Designing a minibinder against a TY-Chap N-terminal domain-containing protein

The target is a TY-Chap N-terminal domain-containing protein from unclassified Chloroflexota.

Target sequence: MTRDERIALFKRDLEALMPEEDAMVLFNLAHDEDTFAQFSHVGPGEPLLCEVSNRSEGLNAHSLDTDQVAKLRAFGYEIPSPHHQANPHKDYAGDLGALAEEIEQIFRTVFGAPEDYDVESSGVMW

Starting binder: MRILELADYLSENFPDAEIKYYEPDLLVLKVDYDGEAYLVVIRERGGEWKVFIFRRRKSREER

Here is the predicted structure of the unmutated complex.
Amino acid sequence: MTRDERIALFKRDLEALMPEEDAMVLFNLAHDEDTFAQFSHVGPGEPLLCEVSNRSEGLNAHSLDTDQVAKLRAFGYEIPSPHHQANPHKDYAGDLGALAEEIEQIFRTVFGAPEDYDVESSGVMW
Amino acid sequence: MRILELADYLSENFPDAEIKYYEPDLLVLKVDYDGEAYLVVIRERGGEWKVFIFRRRKSREER
């Protein structure tokens, strides 16, 4: 996929998520289901909850290295304690186009996805 | 175990797990655990199951 195709996919499904209640969308690398960005929405008028993979295998503690943690913090993510099986997360209420570009940068720069990587969307799950 | 078998098992044995919907390879739940709510996605691929657990934020009305 191209960069522009991935960003359009992220934006499309984030836009579809915003009017929904207790709904979710999941984006994962096509070749690595353990590398993902996921989003949930409790209801209209609320911020999105943004989560990114903690790179754990199954339900174990996260395996993000120091550089990955620093980059995610720069994107505004809160990094949970290593003793918890929780994803890095933040609330988001801004422009969805900007969020779509951020997701692309996270896959490319935090998770090291190649320039031509393929991504999968679940579509909205409610 | 197939997703349909898991869905039947959960509805009979775990009343705190609400099945929101399912497909042959996907199960979506709302789960209450220890006073917190979670949204849970179970996806089957290649004979393996992956579990994605989303935190559920409380809405302004719930706060």

All structures and binding effects described here are computed predictions rather than measurements.

What does R55L, in the binder's fourth strand, do to the starting design? The mutation is predicted to be tolerated. Position 55 hydrogen-bonds to target E51 through its backbone, which leucine can do as well as arginine. Leucine adds contact with target H89, while binder Y21 loses touch with target M125 and W126. The starting design remains the current lead.

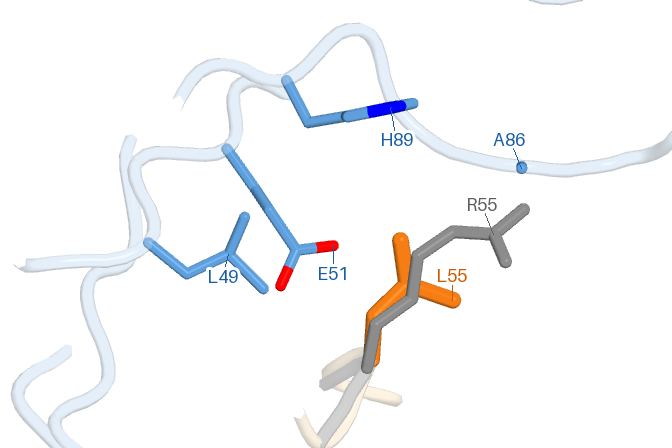
R55L, with the old side chain in gray, the new one in orange and target L49, E51, A86 and H89 in blue. Throughout, dashed lines are the polar contacts of just the one model drawn; a bond that most other predictions lack is treated as absent in the text.

How does L26Q fare in the binder's second strand? Predicted affinity decreases. Leucine rests against target M125, whereas glutamine hardly reaches it, and binder K50 loses its packing against target E33. In this setting, the polar side chain seems to give up a hydrophobic contact without finding a hydrogen bond in return.

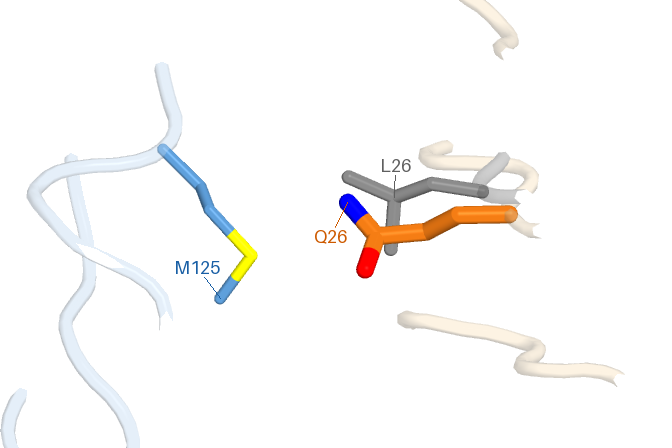
L26Q beside target M125.

What happens with L39F, in the binder's third strand? The modelled interaction gets stronger. Phenylalanine keeps leucine's contacts with target D22 and M24 and extends to S40, although binder V41 loses contact with M24. The broad ring probably covers this patch more fully. This design becomes the current lead.

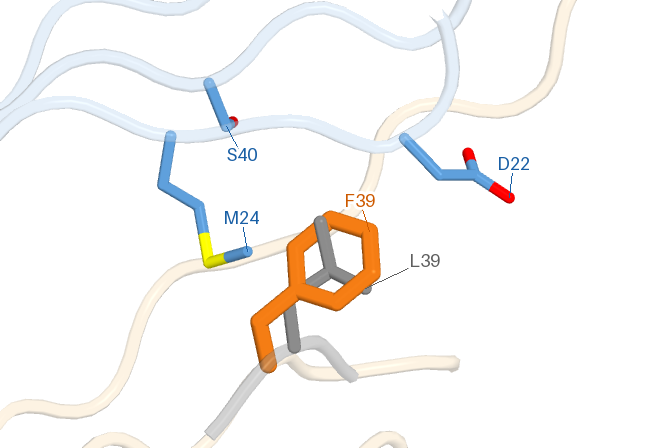
L39F with target D22, M24 and S40.

With F39 in place, what does L26Q do to the binder? Predicted affinity decreases sharply. Glutamine only grazes target M125 and W126, so leucine's packing again goes unreplaced. Other contacts rearrange: binder Y21 leaves target M125, and binder R43 trades its hydrogen bond to target N28 for one to the backbone of S122. These wider changes may add to the cost.

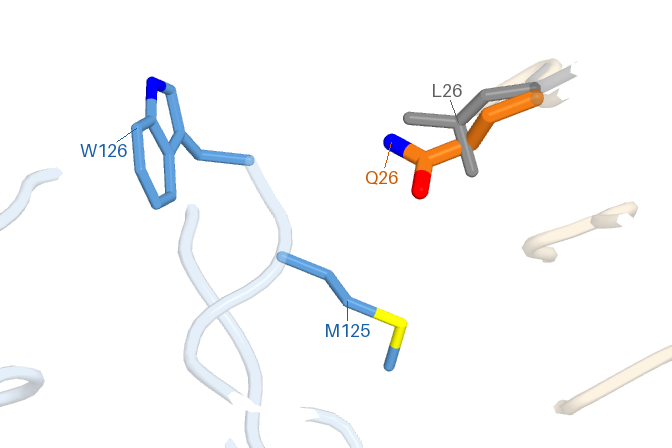
L26Q near target M125 and W126, with the old binder laid onto the new pose.

How does the F39 binder respond to R55L? It is less likely to bind, by the model. Here R55 makes backbone hydrogen bonds to target S40 and E51 and lies against L49. Leucine keeps the E51 bond and touches E51 and H89, but gives up S40 and L49. The same mutation was neutral earlier, perhaps because arginine then had less to lose.

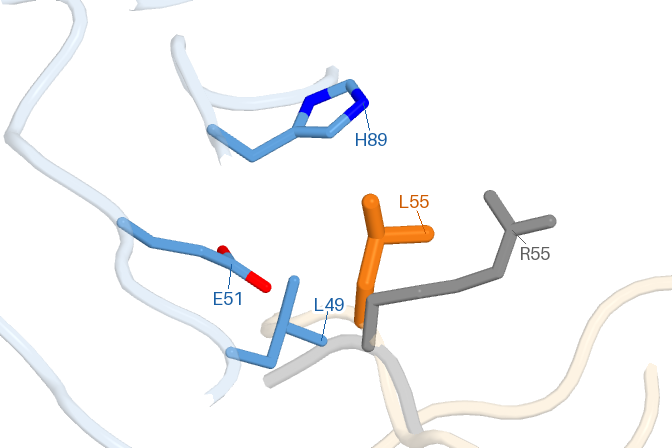
R55L with target L49, E51 and H89.

What follows from K20A, in the binder's first strand? The mutation is predicted to be very damaging. Lysine hydrogen-bonds to the backbone of target D22 and lies along W126, while alanine makes no lasting contact. Binder R43 also loses its links to target N28 and E33. A methyl group is probably too short to reach the target from here.

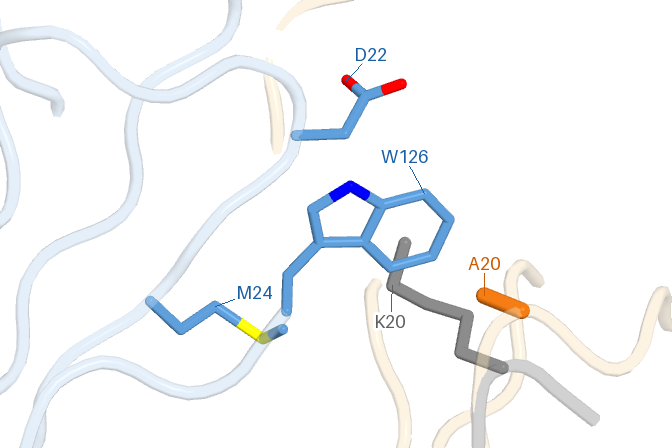
K20A near target D22, M24 and W126.

What if F39K puts a positive charge on the binder's third strand? The modelled interaction gets weaker. Lysine forms a salt bridge with target D22, hydrogen-bonds to the backbones of D22 and W126, and still touches M24. However, the ring's contact with target S40 disappears, as does binder K20's hold on D22 and W126. The new polar bonds apparently do not repay those losses.

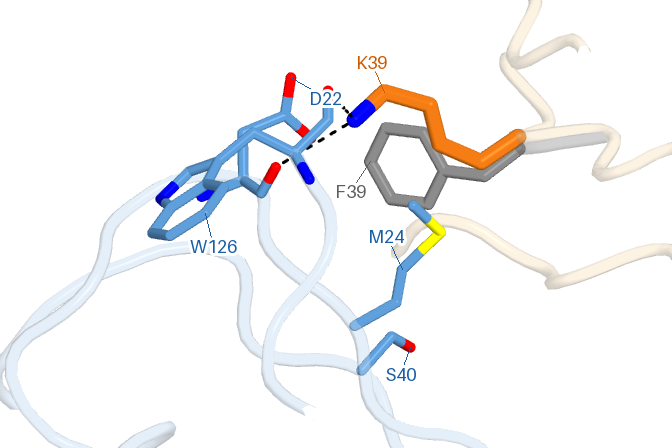
F39K among target D22, M24, S40 and W126.

Where does V28L, in the binder's second strand, take the design? Predicted affinity increases. Valine touches only target M24, while the longer leucine also reaches M125 and W126, probably filling this hydrophobic patch better. Binder Y22 now meets target M125 and the backbone of W126, and binder L26 reaches target S122, while binder K20 and Y21 give up contacts. The current lead now carries L39F and V28L.

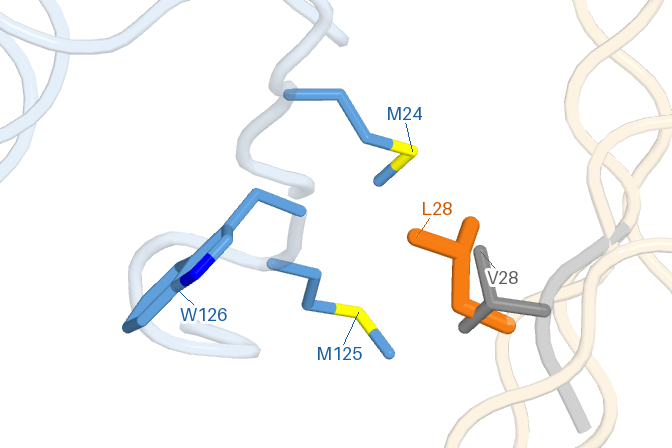
V28L with target M24, M125 and W126.

What does L26Q do in a binder that has both F39 and L28? This design is more likely to bind, by the model. Glutamine keeps leucine's contacts with target S122 and M125 and adds a hydrogen bond to the S122 backbone. The mutation was damaging before V28L, which suggests that L28 settles this strand where the amide can find a partner. L26Q joins the current lead.

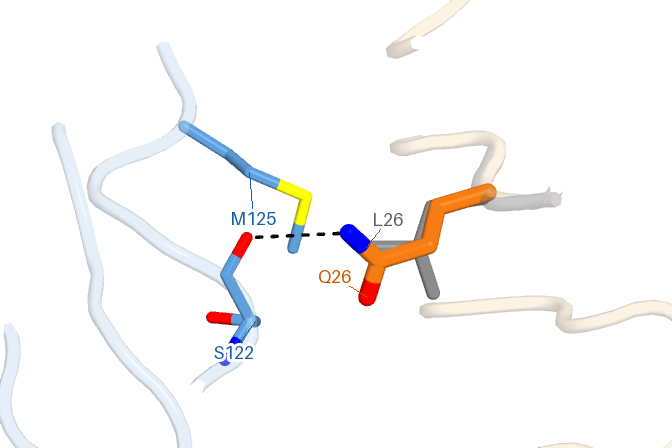
L26Q beside target S122 and M125.

How does F39K play out in this updated binder? The modelled interaction gets much weaker. Lysine again pairs with target D22 and touches M24, but lacks the ring's contacts with A23 and S40. Binder Q26 also loses its hold on target S122, and binder K30 its hydrogen bond to the D22 backbone. The ring may help position its neighbours as well as supplying contacts of its own.

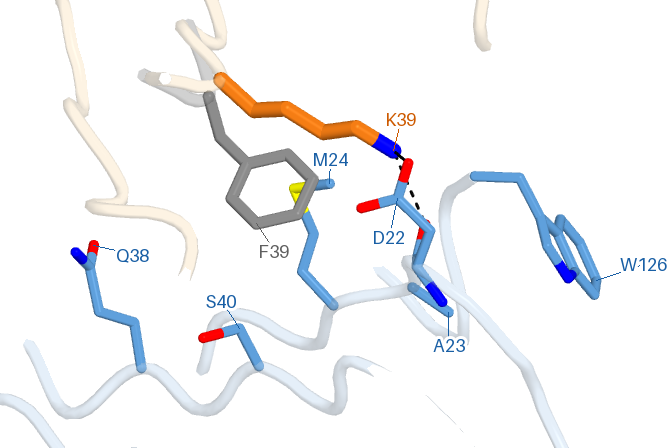
F39K with target D22, A23, M24, Q38, S40 and W126.

What is the effect of F52D, in the binder's fourth strand? Predicted affinity decreases. Phenylalanine sits against target L26, E33 and F36, whereas aspartate only brushes the target's L26 and F36. Binder R43 also loses its salt bridge to E33. The likely costs are lost hydrophobic contact and a negative charge near an acidic target residue.

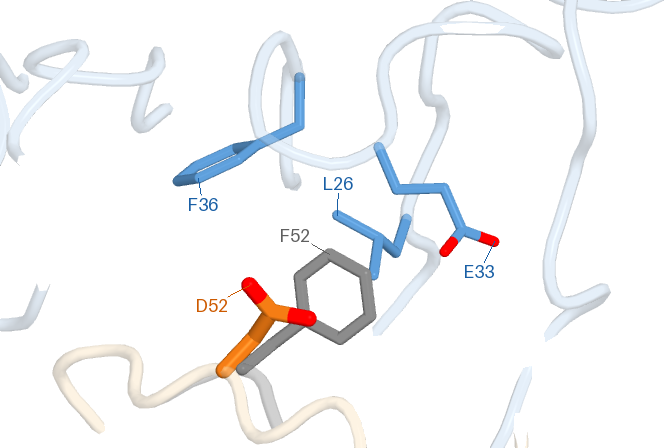
F52D facing target L26, E33 and F36.

And if the binder takes R55Q? Predicted affinity is essentially unchanged, and the current lead stays as it is. Glutamine preserves the backbone hydrogen bond to target E51, as leucine did. Binder E62 no longer sits close to the like-charged target D22, but this brings no clear benefit. A contact made through the backbone plausibly leaves some freedom in the side chain.

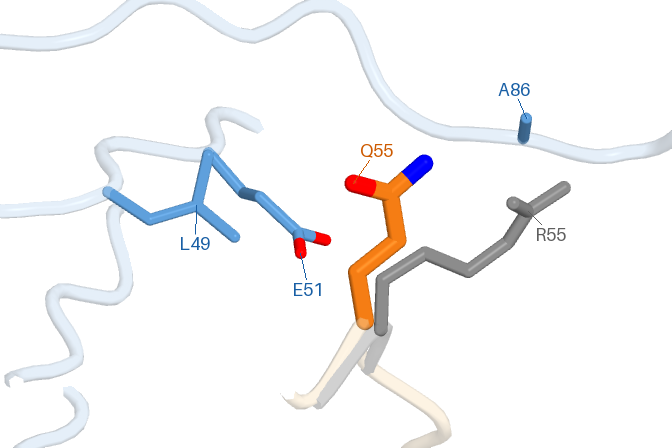
R55Q near target L49, E51 and A86.

What comes of giving the binder a negative charge with F39E? It is predicted to be severely damaging. The model cannot place this binder on the target with confidence, so there are no new contacts to interpret. Removing the ring from target D22, A23, M24 and S40 while bringing an acid near D22 is a plausible cause.

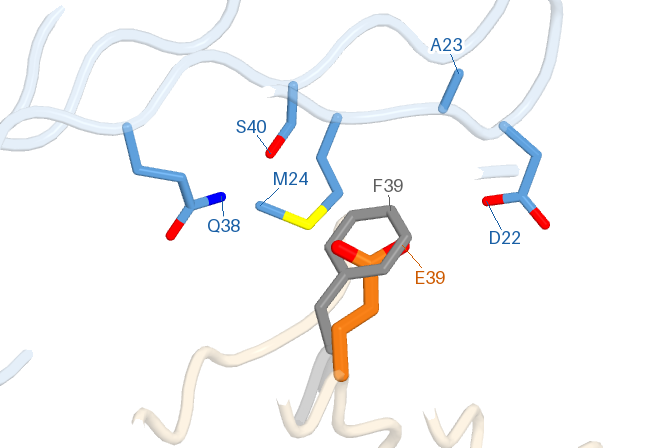
F39E with target D22, A23, M24, Q38 and S40.

How does the binder's fourth strand take F54S? The modelled interaction gets weaker. Phenylalanine spans target M24, L26, F36, Q38 and E51, and serine retains only Q38. Binder K20 gains contact with target W126, and binder I53 a backbone hydrogen bond to target N87, but these seem insufficient to replace a large nonpolar surface.

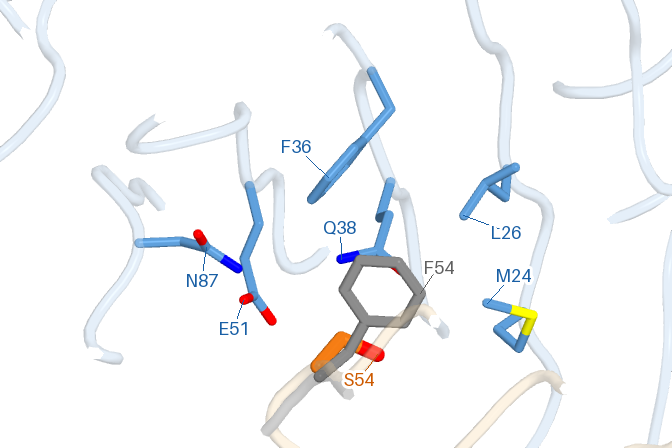
F54S among target M24, L26, F36, Q38, E51 and N87.

What about F39D, with its shorter acidic side chain? By the model, the binder is far less likely to bind. Of the ring's target contacts, aspartate keeps only M24. Binder K30 loses its salt bridge to target D22, and binder Q26 its contact with target M125. As with glutamate, lost packing and repulsion from D22 probably act together.

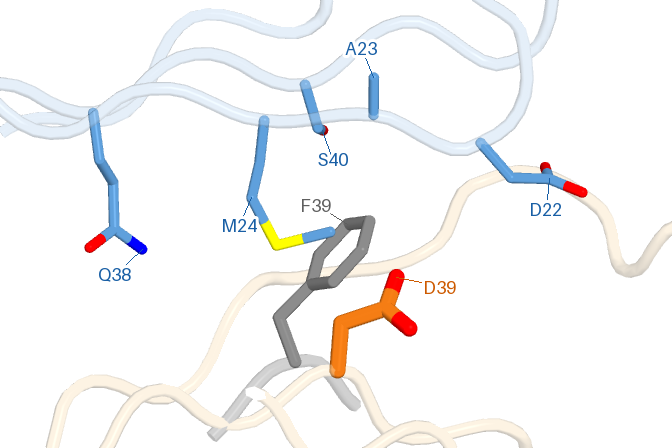
F39D with target D22, A23, M24, Q38 and S40.

Does K20R change the binder's prospects? The mutation is predicted to be tolerated, with no clear gain, and is not carried forward. In the current lead, lysine only skims target W126. Arginine makes fuller contact with it, while binder F54 loses contact with target M24, and these changes may offset each other.

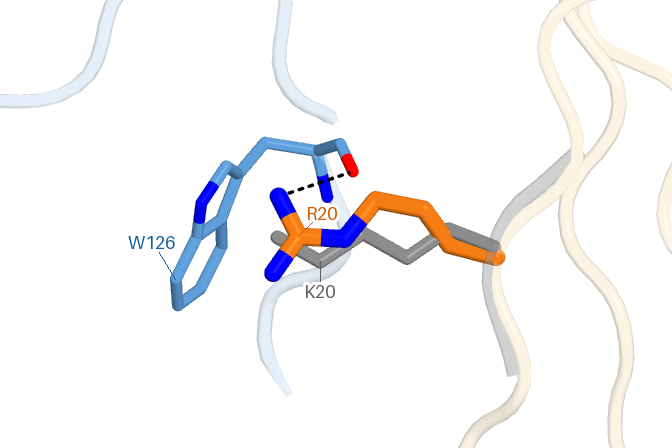
K20R beside target W126.

What does Q26R bring to the binder's second strand? Predicted affinity decreases. Arginine still hydrogen-bonds to the backbone of target S122, but no longer nestles against S122 and M125. Glutamine's advantage in this setting therefore seems to depend on combining the bond with a close fit.

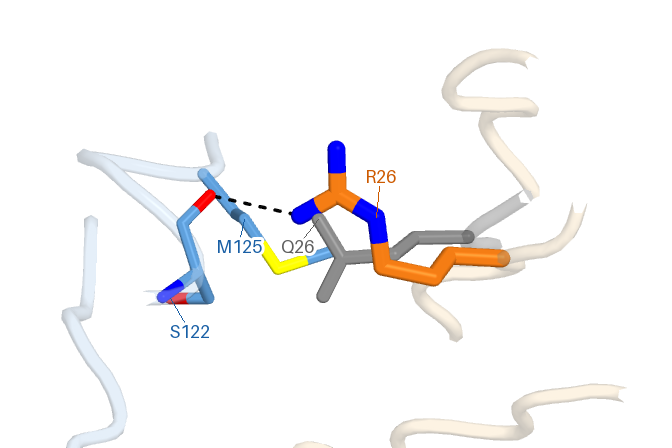
Q26R with target S122 and M125.

How does the binder fare with L28S? The modelled interaction gets far weaker. Serine hydrogen-bonds to the backbone of target W126 but gives up leucine's packing against M24, M125 and W126. The binder shifts: its K20 and Y21 regain target contacts, while its Y22 and Q26 lose their hydrogen bonds. This supports the idea that L28 anchors the arrangement those residues rely on.

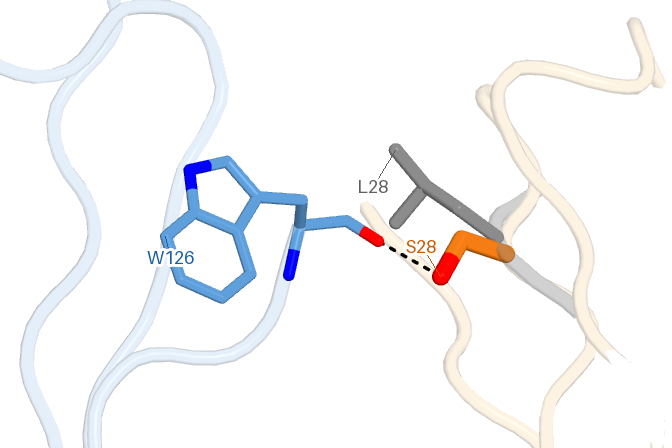
L28S near target W126, with the old binder laid onto the new pose.

The best design overall carries L39F, V28L and L26Q. Its predicted affinity is far higher than that of the starting design, and its interface is modelled with confidence.

Final binder: MRILELADYLSENFPDAEIKYYEPDQLLLKVDYDGEAYFVVIRERGGEWKVFIFRRRKSREER

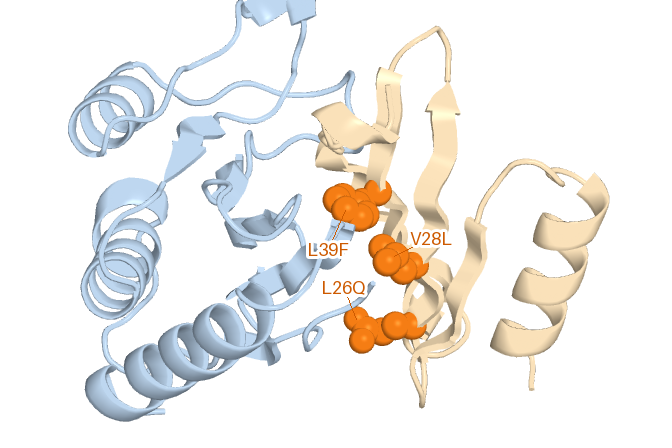
The final complex, with the target in pale blue, the binder in pale orange and the side chains changed by L26Q, V28L and L39F as orange spheres.

Against this target, the predictions favor large nonpolar side chains at the centre of the interface. Binder F39 covers target D22, A23, M24 and S40, binder L28 fits against target M24, M125 and W126, and binder F52 and F54 cover target L26 and F36. Glutamine is favored at binder position 26 only with L28 present, where it both touches target M125 and bonds to the S122 backbone.

Around this centre, the modelled binder meets acidic residues with positive charges: its K30 and R56 pair with target D22, its R43 and R45 with target E33, its K50 with target D34 and its R57 with target D91, though none of these is tested by mutation. Binder position 55 relies mainly on its backbone and accepts glutamine. Position 20 accepts lysine or arginine, while alanine is costly in the design where lysine reaches the target's D22 backbone.

The predictions argue against either charge at binder position 39, against small polar residues at 28, 52 and 54, and against arginine at 26. They favor a new polar bond when the surrounding packing is preserved, and disfavor one that comes at its expense.